# Mutational analysis of a nanobody designed against a phosphopantetheine-binding protein

Target, a phosphopantetheine-binding protein from a Caulobacter species: MSAQAMVKQDGGQDSVRRVLALVDAMLARKQRPAAAPDGDLREAGLSSLDTVNLMLAVEGEFDLFLPQDEMTPENFRSAEAIARLVERVA

Starting nanobody, numbered sequentially along the chain: QVQLQESGGGLVQAGGSLRLSCAASGYISSLRLMGWYRQAPGKEREFVAAILSTGFTAYADSVKGRFTISRDNAKNTVYLQMNSLKPEDTAVYYCAAIVRGGSYEEYWGQGTQVTVSS

The two are predicted to dock like this:
């Protein structure tokens, strides 16, 4: 695998890993298993308040402003959806 | 630099309703979230409800189905409709806002008393 391919793929996987770290910290406090990258976070056990806190945590983690029209339940359905949003906005 | 002005508190009989309002003014262009917390005597302040500017809402389990938060974006005002009130809802209700400028800034209103008599 070329060095260029490895660097580019790590960028996308880095966002998913960083989002999963936030999600899994919340799930661990609720004594729930770690989320799959594509798993529905509501089904994994995140409440509405948890989702609001996650939206704010993502902005802090990635040091960005999410556009208000992008802070939606659809964009926050899974760690992968959040990572796609982060990469689209960044 | 954000000012929050609460209104709508008062005394009400159990089973009654109240509507709280919170108007935000000042440098509100980066407003992310507005919401309500409450504090009863001898207890810690607890979350009640929050609304994002997109309309996404969250509620404490103790108020789900009885309380509704809503937002008028043109007025930068949030409302808390409180139905089926119980004596346990007696508290000072505080409006809160989270604004992102360079970092997150949290702002609080002065509080409005809600008293539910049995």

All structures and binding outcomes below were predicted computationally, and none came from an assay.

## Round 1: Y104W

Y104W enlarged an aromatic side chain in CDR3. The reference (the best design so far, replaced only where stated) was the starting nanobody, which had no reliable placement on the target and thus no assignable contacts. The predicted verdict was essentially unchanged binding. The variant also lacked a reliable placement.

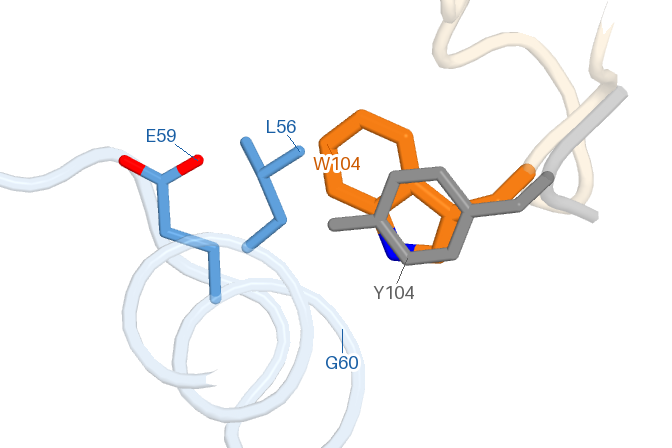
Y104W near target L56, E59 and G60, with the old binder overlaid on the new pose (old side chain gray, new orange, target residues blue). Throughout, dashed lines are the polar contacts of just the one model drawn; the description keeps to bonds found in a majority of the models.

## Round 2: Y104R

Y104R put a positive charge at the same position, whose contacts were still unknown. The variant was predicted to be about as able to bind as the reference. Its docking remained uncertain, so neither substitution revealed what this position preferred.

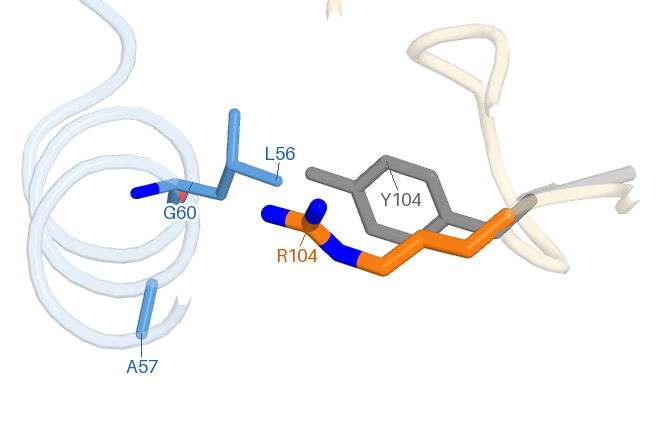
Y104R near target L56, A57 and G60, with the old binder overlaid on the new pose.

## Round 3: R100I

R100I replaced a CDR3 arginine, also without defined contacts, with a branched hydrophobic residue. The model indicated a weaker interface. No dependable pose emerged to explain the decline.

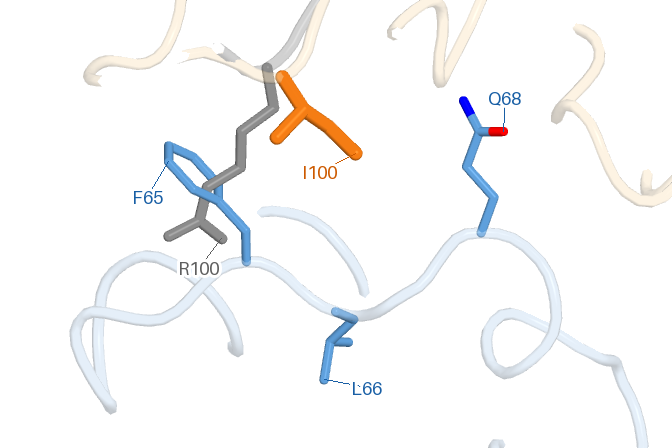
R100I near target F65, L66 and Q68, with the old binder overlaid on the new pose.

## Round 4: T54N/F56Y

T54N/F56Y changed two CDR2 residues whose partners were unresolved. The pair tightened the predicted hold on the target and became the reference. A credible pose appeared, with binder N54 against target Q68 and M71, and binder Y56 against target T51, V52 and M71. An amide and a phenol plausibly suited this partly polar, partly hydrophobic patch, but their contributions could not be separated.

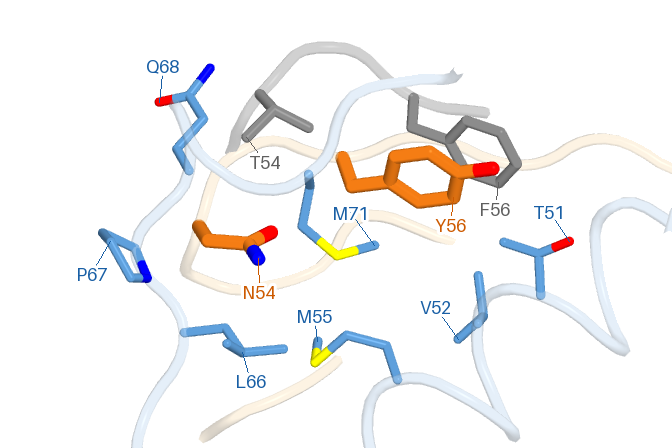
T54N/F56Y with target T51, V52, M55, Q68 and M71.

## Round 5: I98N

I98N introduced an amide in CDR3, where the isoleucine only grazed target L56. Modelled binding moved upward, and the mutation was carried forward. N98 packed against target L56 and the pose shifted: binder L33, Y37 and L52 gained contacts with target L56, L49 and M71, respectively. Binder L52 and Y56 left target V52, and binder A58 left target S48. The benefit may have come from this reseating.

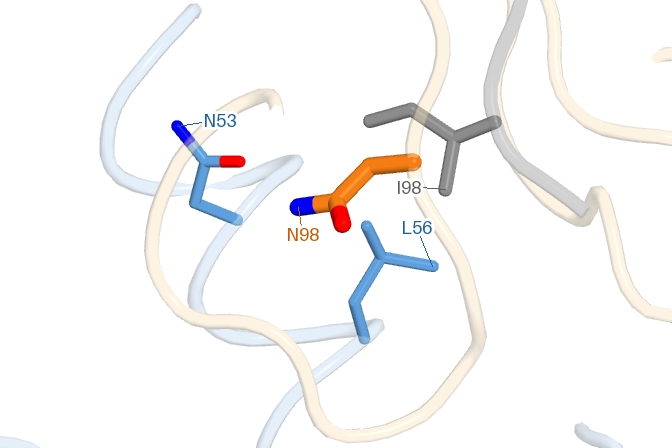
I98N with target N53 and L56.

## Round 6: N98T

N98T shortened the side chain resting on target L56. The computed outcome was a less stable complex. T98 made no persistent contact, binder R100 left target E59, and binder G101 lost its backbone hydrogen bond to target L56. The earlier contacts with target V52 and S48 returned. Threonine and isoleucine both branch at the β-carbon, which may have disfavored the seating that asparagine allowed.

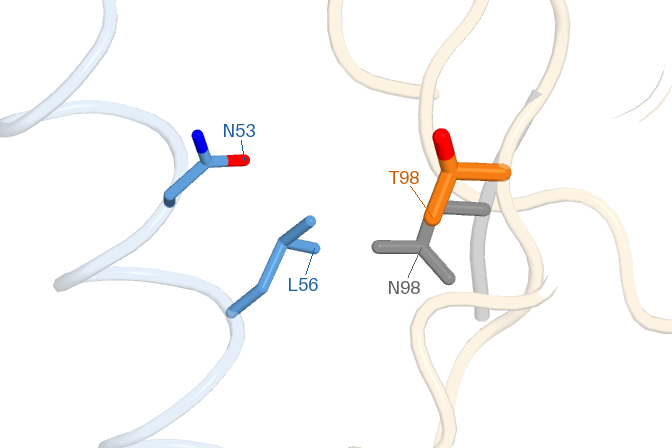
N98T with target N53 and L56.

## Round 7: S103Y

S103Y enlarged a CDR3 serine that only brushed target N53. The predicted verdict was improved binding, and this variant became the reference. Y103 packed against target R29, while neighboring binder Y104 gained contacts with target L49 and D50. The ring probably offered the long arginine side chain a broad surface and helped position its neighbor.

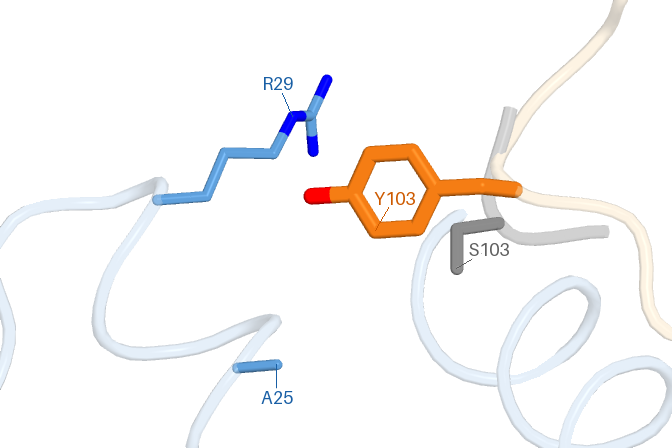
S103Y with target A25 and R29.

## Round 8: A50S/Y56L

A50S/Y56L altered CDR2, where binder A50 lay at the edge of target V52 and binder Y56 packed against target M55 and M71. The variant was predicted to be far less able to bind. It could no longer be placed reliably, and this round alone could not apportion the loss.

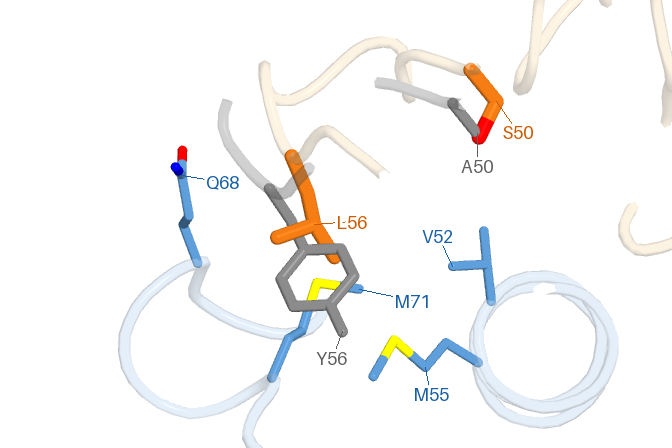
A50S/Y56L with target V52, M55, Q68 and M71.

## Round 9: R100H/G102D

R100H/G102D changed two CDR3 positions. Binder R100 packed against target E59 and F65, formed a salt bridge with target D63 and hydrogen-bonded to the target L64 backbone; binder G102 had no stable partner. The model indicated a weaker interface. H100 kept all but the salt bridge, and D102 skimmed target L56. Binder L52, G101 and Y103 also lost contacts. Making the loop more negative beside acidic target residues may have contributed.

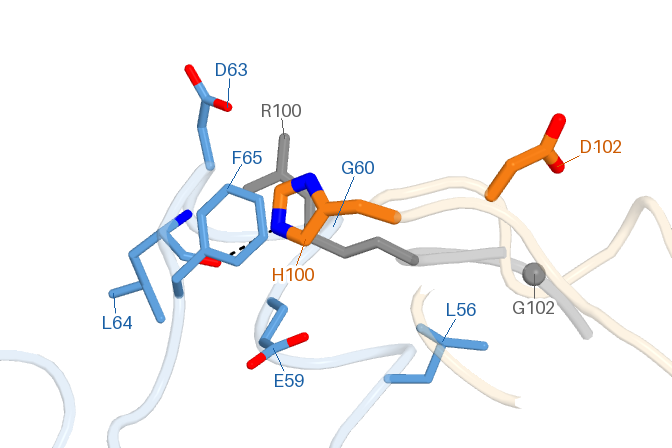
R100H/G102D with target L56, E59, D63, L64 and F65.

## Round 10: G102D

G102D alone replaced the non-contacting glycine. It left the predicted hold far looser. D102 found no steady partner, binder R100 left target E59, and binder G55 lost its hydrogen bond to target Q68. The loop may have needed glycine's flexibility or lack of charge. The contacts did not explain why adding R100H had softened the loss.

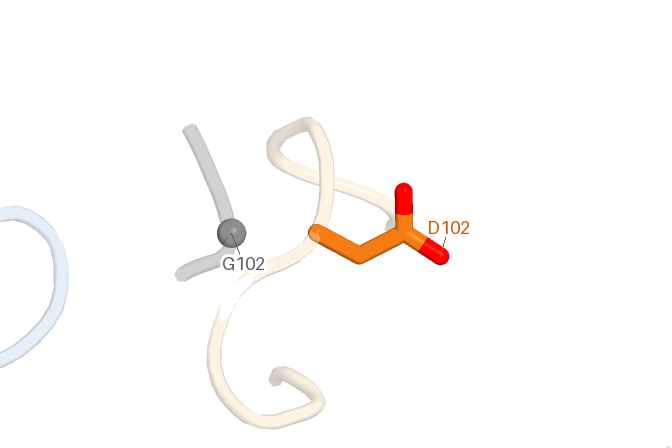
G102D, with no target residue close enough to be drawn.

## Round 11: Y104E

Y104E replaced a tyrosine that now packed against target M26, R29, L49, D50 and N53 and hydrogen-bonded to R29 and D50. Modelled binding moved sharply downward. E104 made only a salt bridge with target R29, and binder N98 left target L56. One charge pair apparently could not replace the ring's broad coverage in this pose, and target D50 may have repelled the glutamate.

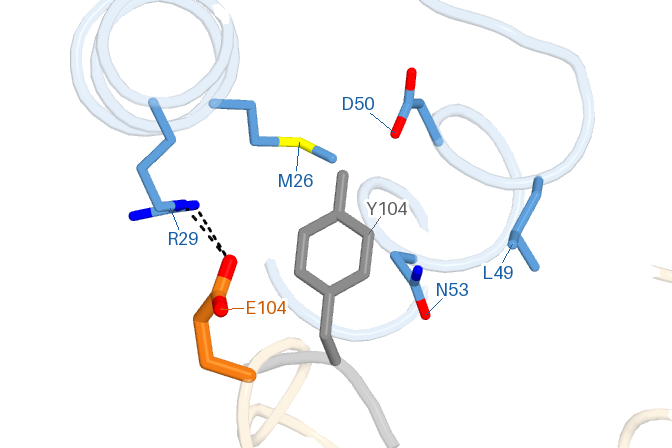
Y104E with target M26, R29, L49, D50 and N53.

## Round 12: Y56L

Y56L alone removed the ring lying against target M55 and M71. The computed outcome was a much less stable complex. The leucine reached only M55, and binder R32, N54 and G55 lost hydrogen bonds to target L66 or Q68. The larger ring probably spanned both methionines and steadied CDR2. This mutation could account for much of the loss in round 8.

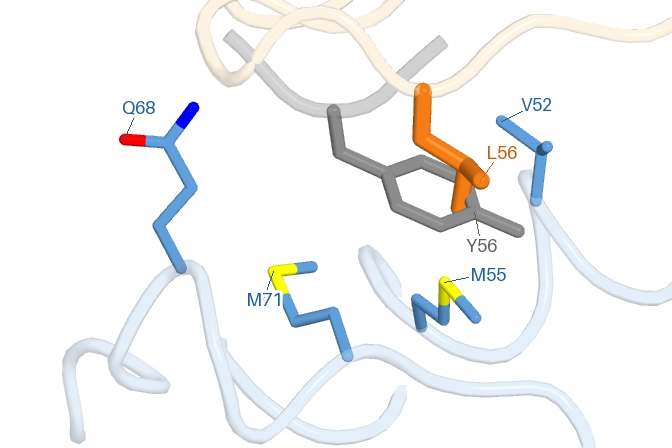
Y56L with target V52, M55, Q68 and M71.

## Round 13: Y56F/Y104E

Y56F/Y104E altered the tyrosine on the two target methionines and the one beside target R29 and D50. The predicted verdict was greatly reduced binding. F56 retained both methionines and added target V52, whereas E104 had no lasting contact and binder Y103 left target R29. Because Y104E alone was very damaging, the value of the Y56 hydroxyl remained unresolved.

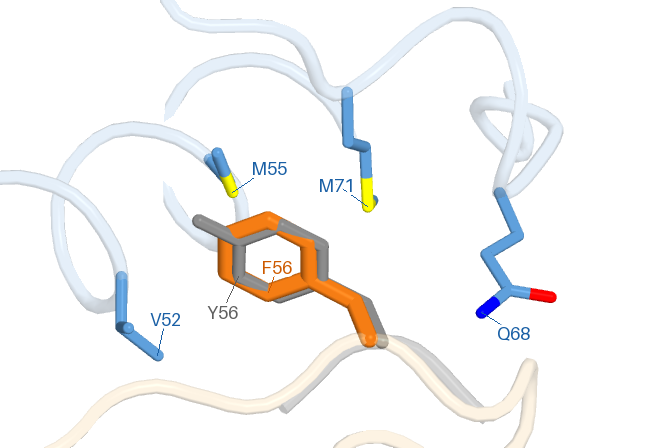
Y56F with target V52, M55, Q68 and M71.

## Round 14: L33T

L33T shortened a CDR1 leucine that packed against target V52 and L56. The variant was predicted to be much less able to bind. T33 kept only target L56, while binder R32, Y37 and L52 lost contacts with target L66, L49 and M71, respectively. The smaller, more polar residue likely underfilled this hydrophobic patch and let the binder slip.

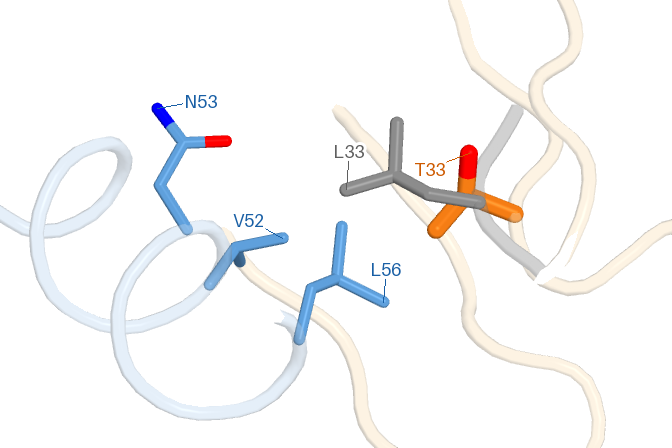
L33T with target V52, N53 and L56.

## Round 15: R100H/Y104E

R100H/Y104E replaced the arginine paired with target D63 and the tyrosine spanning target R29 and D50. The model indicated a far weaker interface. H100 again kept everything except the salt bridge, and E104 made no consistent contact. Y104E alone had caused a large loss, so histidine's own effect was unclear.

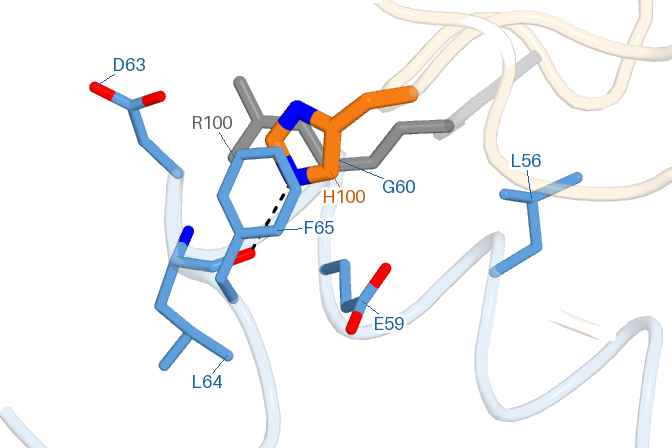
R100H with target E59, D63, L64 and F65.

## Round 16: R100G

R100G deleted the side chain engaging target E59, D63, L64 and F65. It left the predicted hold much looser. G100 kept none of these contacts, and binder Y37, G55 and N98 also lost partners. Arginine's reach and hydrogen bonding probably anchored CDR3 here, a role histidine could partly fill but glycine, and perhaps isoleucine, could not.

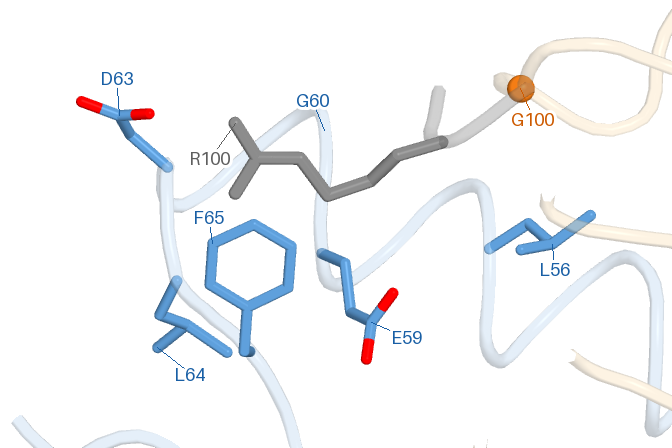
R100G with target E59, D63, L64 and F65.

## Round 17: G101P

G101P replaced the CDR3 glycine whose backbone hydrogen-bonded to that of target L56. Modelled binding moved steeply downward. P101 packed against target L56, but that bond disappeared, as did those from binder R32 to target L66 and binder G55 to target Q68. Proline lacks an amide hydrogen and restricts the backbone, either of which could explain the loss.

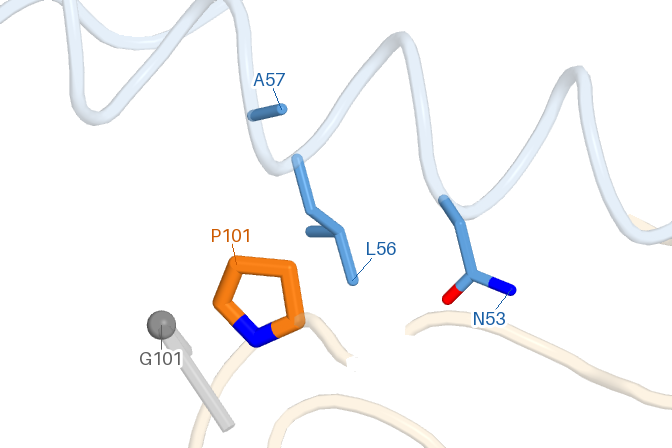
G101P near target N53, L56 and A57, with the old binder overlaid on the new pose.

## Final design and target preferences

The best design was the round 7 variant, T54N/F56Y/I98N/S103Y. Its predicted binding was far better than that of the starting nanobody, and its interface was modelled with moderate confidence.

Final sequence: QVQLQESGGGLVQAGGSLRLSCAASGYISSLRLMGWYRQAPGKEREFVAAILSNGYTAYADSVKGRFTISRDNAKNTVYLQMNSLKPEDTAVYYCAANVRGGYYEEYWGQGTQVTVSS

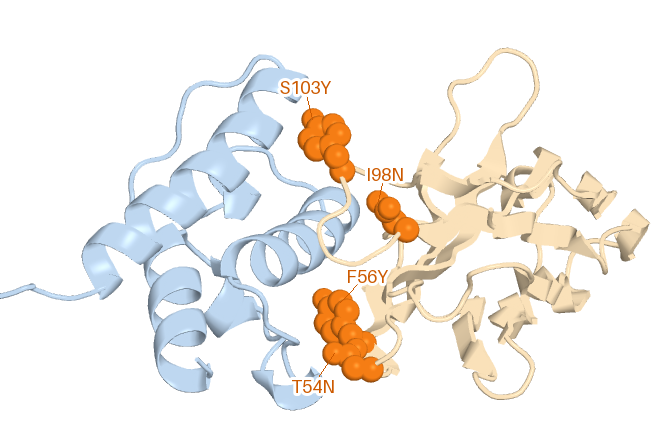
The final complex, with the target pale blue, the binder pale orange and side chains differing from the start as orange spheres.

The predictions favored covering target V52 and L56 with a hydrophobic side chain at binder 33, supported on target L56 by binder L52 and N98. They favored an aromatic ring at binder 56 across target M55 and M71, and tyrosines at binder 103 and 104 around target R29, L49 and D50. Framework Y37 and F47 also covered target L49.

The acidic patch at target E59 and D63 was matched by binder R32 and R100, which also hydrogen-bonded to the target backbone, as did binder N54. Of these, only R100 was varied alone.

The predictions disfavored β-branched residues at binder 98, shrinking binder 33, 56 or 100, acidic residues at binder 102 or 104, and proline at binder 101. New contacts were not necessarily gains: several weaker variants recovered packing on target V52 and S48 while losing hydrogen bonds to target L56, L66 or Q68.